# Substitutions in a nanobody directed at a DUF416 family protein

The target was a DUF416 family protein from Flavobacterium, possibly a single domain of it. The modelled binding site lay on helices bearing both hydrophobic and charged side chains.

Target sequence: MDNECFEFRDEISEKLVDLDDQKKTIFSLLICKRLFPNYVFFSKKYEYGDPSKLETIISTLFRDVLENNKTLKIDNYINIVENITPDTQDYDTILASFALDACTSILSTLYFLKDGDFENLVDVATYARDTVDMFIQERDDLDINDIQMDQLIEEDPFMQRELKRQFEVVDYLTNIKSESLSIIDLSSLRELAKDDIIDISLLRNV

Starting nanobody sequence: QVQLVESGGGLVQVGGSLRLSCVVSGSDFNDYKVGWYRQAPGKRREMVADITDKGSPDYAGSVKGRFTISRDNAKKTSYLQMNNVKPEDTGVYYCRLIDLIEYWGQGTQVTVSS

All structures and binding effects described here were computed, not measured. Residues are numbered sequentially along each chain, rather than by an antibody convention.

Of the nanobody's three complementarity-determining regions (CDRs), CDR3 supplied most of the starting interface, including Ile101 against target Phe62 and Arg63. Each trial modified the best design so far, called the parent.

## Trial 1: R96G and D99F

The predicted effect of R96G with D99F on binding was strongly negative. In the parent's CDR3, Arg96 formed a salt bridge with target Glu55, while Asp99 formed one with target Arg190 and a backbone hydrogen bond to target Lys33. The variant could not be placed reliably on the target. Removing both charge pairs was a plausible cause, and the parent was kept.

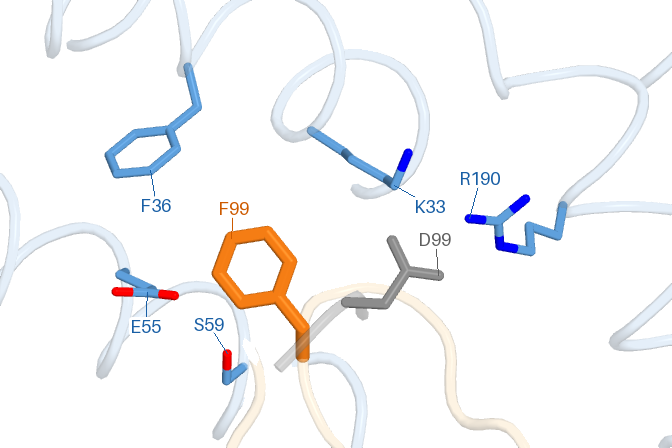
D99F is shown near target Lys33, Glu55 and Arg190, with the old side chain gray, the new one orange and target residues blue. Dashes in these pictures mark polar contacts in a single prediction; the description keeps to bonds found in a majority of the models.

## Trial 2: L100F

Versus the parent, the L100F variant was predicted to bind better. Leu100 in CDR3 lay against target Leu30, Lys33, Phe62, Leu186 and Arg190. Phenylalanine touched the same residues, and binder Glu102 gained a hydrogen bond to target Thr56. The larger ring probably better filled this patch of hydrophobic side chains and lysine and arginine stems. The variant became the parent.

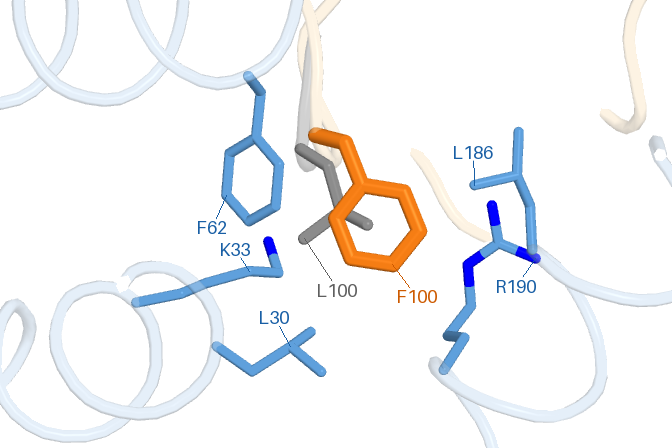
L100F is shown among target Leu30, Lys33, Phe62, Leu186 and Arg190.

## Trial 3: D31I and Y103R

Together, D31I and Y103R greatly weakened predicted binding. Asp31 in CDR1 had formed a salt bridge with target Arg190, whereas Tyr103 in CDR3 only grazed target Arg63. No dependable binding arrangement emerged. The lost salt bridge or a new positive charge near Arg63 might have been responsible, and neither substitution was retained.

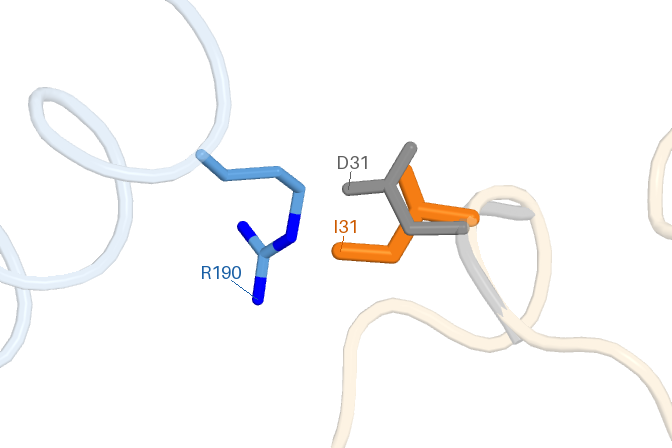
D31I is shown beside target Arg190, with the variant superimposed on the parent's pose.

## Trial 4: I98L and F100L

In the presence of I98L and F100L, modelled binding appeared greatly diminished. Leu98 in CDR3 still touched target Glu55, but Leu100 retained only target Lys33 and Phe62. The nanobody shifted, and its Tyr32 replaced Asp31 against target Arg190. Looser packing at position 100 may have contributed, although the altered branching at 98 could also have mattered. The parent stood.

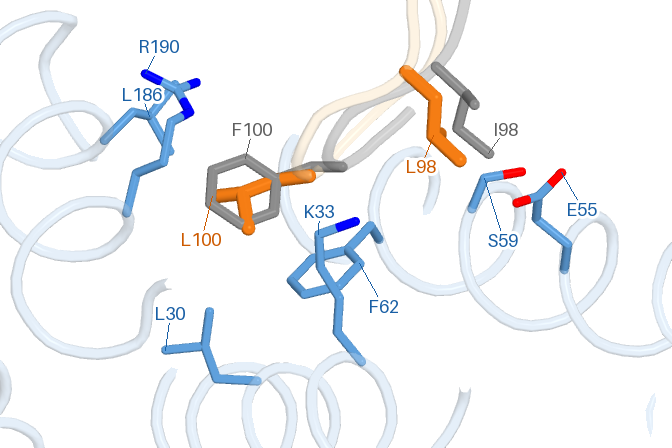
I98L and F100L are shown with target residues including Lys33, Glu55, Phe62 and Arg190.

## Trial 5: D58E and I98S

The model estimated that D58E with I98S sharply diminished binding. Asp58 in CDR2 had paired with target Lys44, and binder Ile98 had rested against target Glu55. Glutamate preserved the charge with a longer reach, while serine removed nonpolar bulk. With the variant's placement uncertain, the contacts could not show which change mattered. Both were discarded.

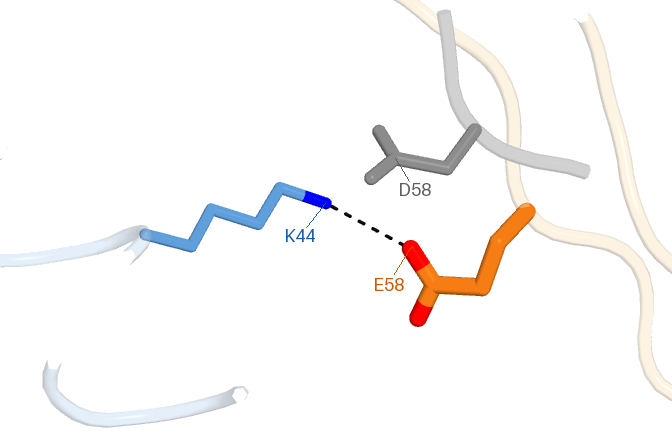
D58E is shown beside target Lys44.

## Trial 6: R96N and F100P

For predicted binding, R96N with F100P was highly detrimental. Asparagine lacked the charge that had paired binder Arg96 with target Glu55. Proline removed the aromatic ring from the patch around target Phe62 and may also have distorted CDR3 by restricting its backbone. No reliable complex was obtained, and the parent was kept.

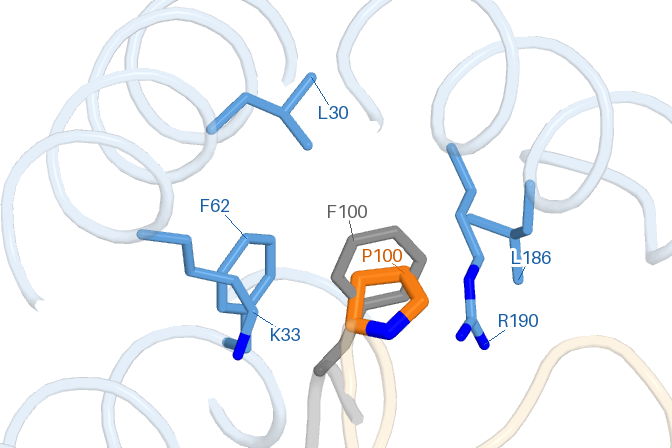
F100P is shown with target Leu30, Lys33, Phe62, Leu186 and Arg190.

## Trial 7: F100M and E102D

The computed effect of F100M with E102D on binding was strongly negative. Glu102 in CDR3 had hydrogen-bonded to target Thr56 and made backbone hydrogen bonds to target Ser59 and Arg63. The variant had no convincing pose. Aspartate may have been too short to reach Thr56, or flexible methionine a poor replacement for the ring in the hydrophobic patch. Neither was carried forward.

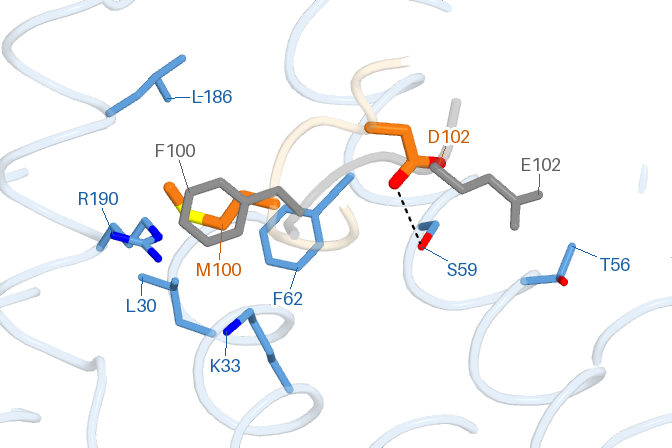
F100M and E102D are shown with target residues including Leu30, Thr56, Ser59 and Phe62.

## Trial 8: R96K

Versus the parent, the R96K variant was predicted to bind far worse. Binder Arg96 had both lain against target Glu55 and formed a salt bridge with it. Lysine kept the charge, yet the nanobody could no longer be positioned with confidence. In this parent, which was retained, arginine's reach or broader hydrogen-bonding group apparently mattered too.

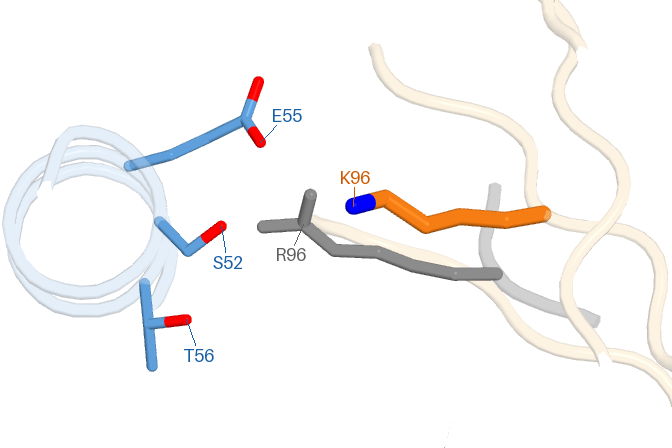
R96K is shown near target Ser52, Glu55 and Thr56.

## Trial 9: D99W and F100R

D99W and F100R together severely weakened modelled binding. Binder Asp99 had formed salt bridges with target Lys33 and Arg190, both of which also touched binder Phe100. The substitutions removed a negative charge and added a positive one beside these basic residues, which may explain why no trustworthy pose emerged. The parent was unchanged.

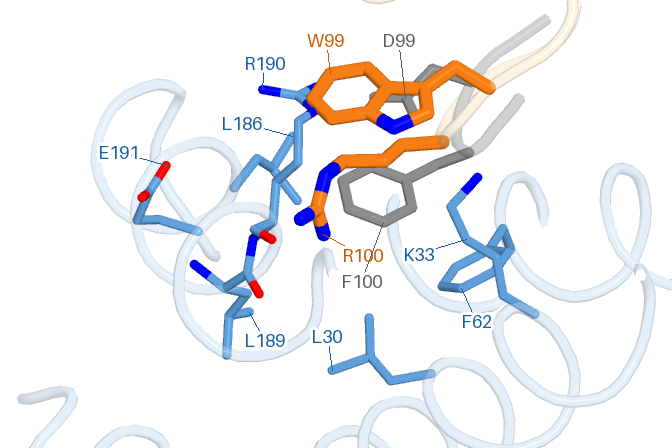
D99W and F100R are superimposed on the parent's pose, near target residues including Lys33, Phe62 and Arg190.

## Trial 10: D58Y

In the presence of D58Y, predicted binding appeared essentially unaffected. Binder Asp58 had formed a salt bridge with target Lys44, and tyrosine instead leaned against that lysine. The packing probably offset the lost charge pair. With no clear gain, Asp58 was retained.

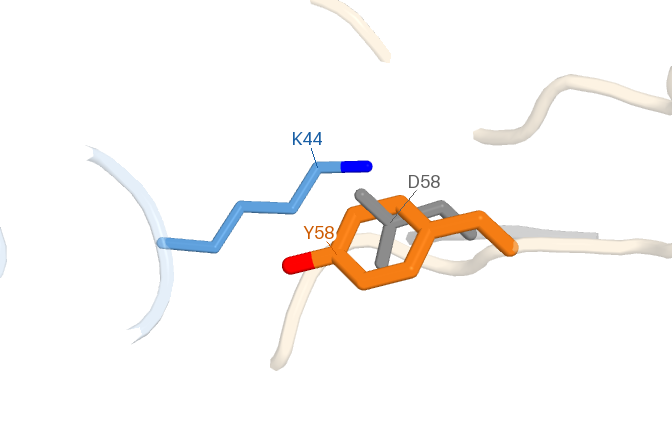
D58Y is shown beside target Lys44.

## Trial 11: F100K

The model estimated that F100K greatly diminished binding. Binder Phe100 had nestled against target Leu30, Phe62 and Leu186, and the lysine variant found no reliable placement. Burying a positive charge there, close to target Lys33 and Arg190, was probably costly, as was losing the ring. The parent was kept.

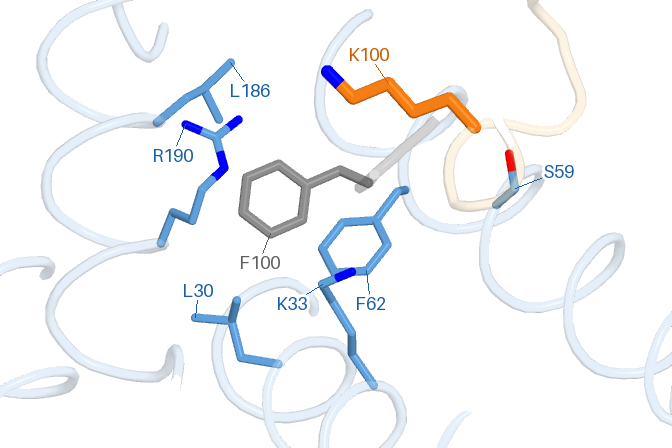
F100K is superimposed on the parent's pose, among target residues including Leu30, Lys33, Phe62 and Arg190.

## Trial 12: D31F and V34A

For predicted binding, D31F with V34A was beneficial. Phe31 in CDR1 gave up the salt bridge with target Arg190 but still lay against it, and aromatic rings can pack favorably on arginine's flat charged group. Binder position 34 made no consistent target contact before or after, so any effect there was probably indirect. Their contributions were not separated, and both entered the new parent.

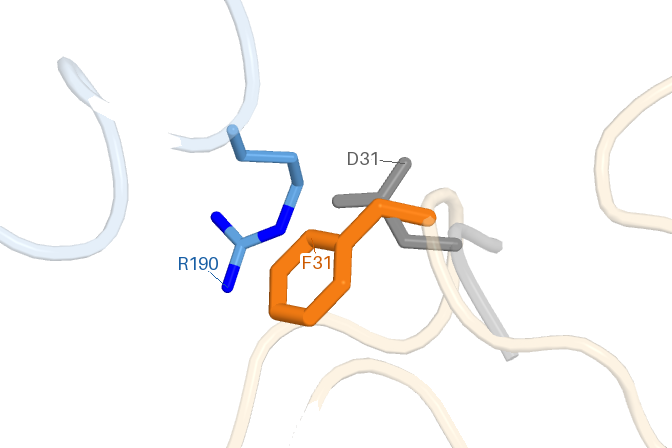
D31F is shown beside target Arg190.

## Trial 13: R96K and I98V

The predicted effect of R96K with I98V on binding was positive. Binder Lys96 kept the salt bridge with target Glu55, and Val98 kept the packing against it. Binder Tyr59 gained a backbone hydrogen bond to target Lys44, although binder Ile101 lost contact with target Leu66 and binder Glu102 approached the like-charged Glu55.

R96K alone had been strongly unfavorable in trial 8, so its effect seemed to depend on context. The smaller Val98, the intervening CDR1 substitutions, or both may have accommodated lysine. This variant became the parent.

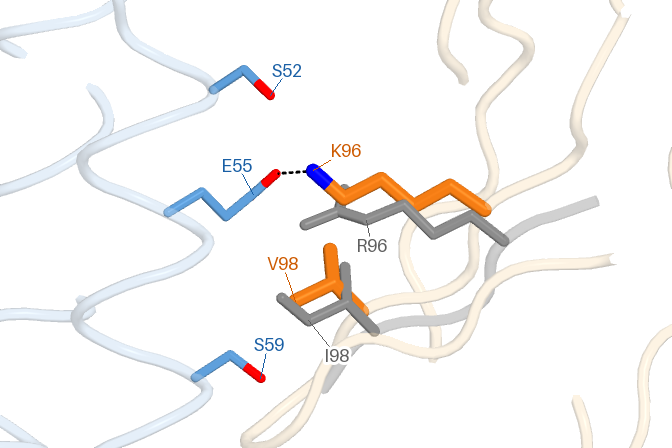
R96K and I98V are shown near target Ser52, Glu55 and Ser59.

## Trial 14: F100L

Versus the parent, the F100L variant was expected to bind far worse. Leucine still touched target Phe62 and Arg190 but lost target Leu30, Lys33 and Leu186. Binder Asp99 also exchanged its salt bridge with target Lys33 for a backbone hydrogen bond. This single substitution suggested that the patch favored the ring's size and shape as well as its hydrophobicity. Phe100 stayed.

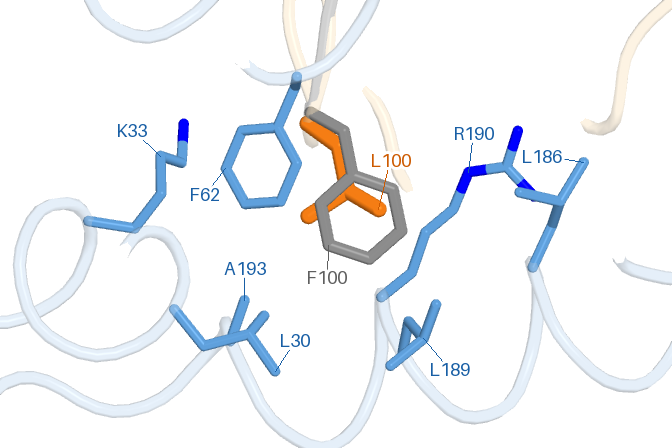
F100L is shown with target residues including Leu30, Lys33, Phe62, Leu186 and Arg190.

## Trial 15: F31N and K96R

F31N with K96R greatly weakened computed binding. Binder Asn31 still touched target Arg190, and Arg96 still paired with target Glu55. The backbone hydrogen bond from binder Tyr59 to target Lys44 disappeared, but binder Asp99 gained one to target Lys33, and binder Glu102 no longer lay close to Glu55. These mixed changes did not readily explain so large a decline. The parent was retained.

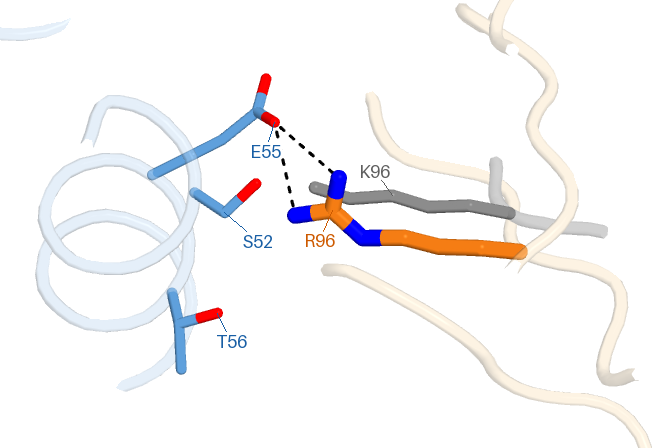
K96R is shown near target Ser52, Glu55 and Thr56.

## The resulting design and what the target favors

The best design came from trial 13 and carried D31F, V34A, R96K, I98V and L100F. It had a confidently modelled interface and was predicted to bind far better than the starting nanobody.

Final sequence: QVQLVESGGGLVQVGGSLRLSCVVSGSDFNFYKAGWYRQAPGKRREMVADITDKGSPDYAGSVKGRFTISRDNAKKTSYLQMNNVKPEDTGVYYCKLVDFIEYWGQGTQVTVSS

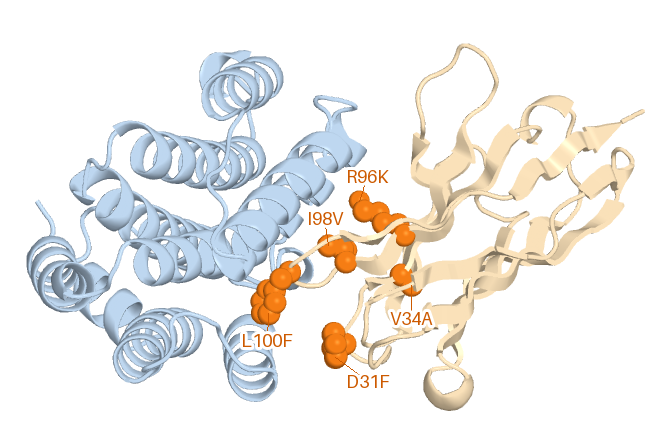
The final complex is shown with the target pale blue, the binder pale orange and the substituted side chains as orange spheres.

The predictions favored an interface carried by CDR3, with phenylalanine at binder position 100 against target Leu30, Phe62 and Leu186. Around it, acidic Asp99 paired with target Lys33 and Arg190, hydrophobic Ile101 met target Phe62 and Arg63, and Glu102 hydrogen-bonded to target Thr56, Ser59 and Arg63. None of these three binder residues was varied alone.

Opposite target Glu55, the favored designs kept positive charges at binder positions 33 and 96 and a branched nonpolar residue at 98. Lys96 succeeded only in the company of Val98, Phe31 and Ala34. Binder position 31 accommodated an aromatic ring against target Arg190, and position 58 accepted either aspartate or tyrosine against target Lys44.

The predictions argued against a smaller or positively charged side chain at binder position 100 and, on the evidence of paired substitutions only, against removing the charges at 96 and 99. Even conservative substitutions were best judged afresh in each parent.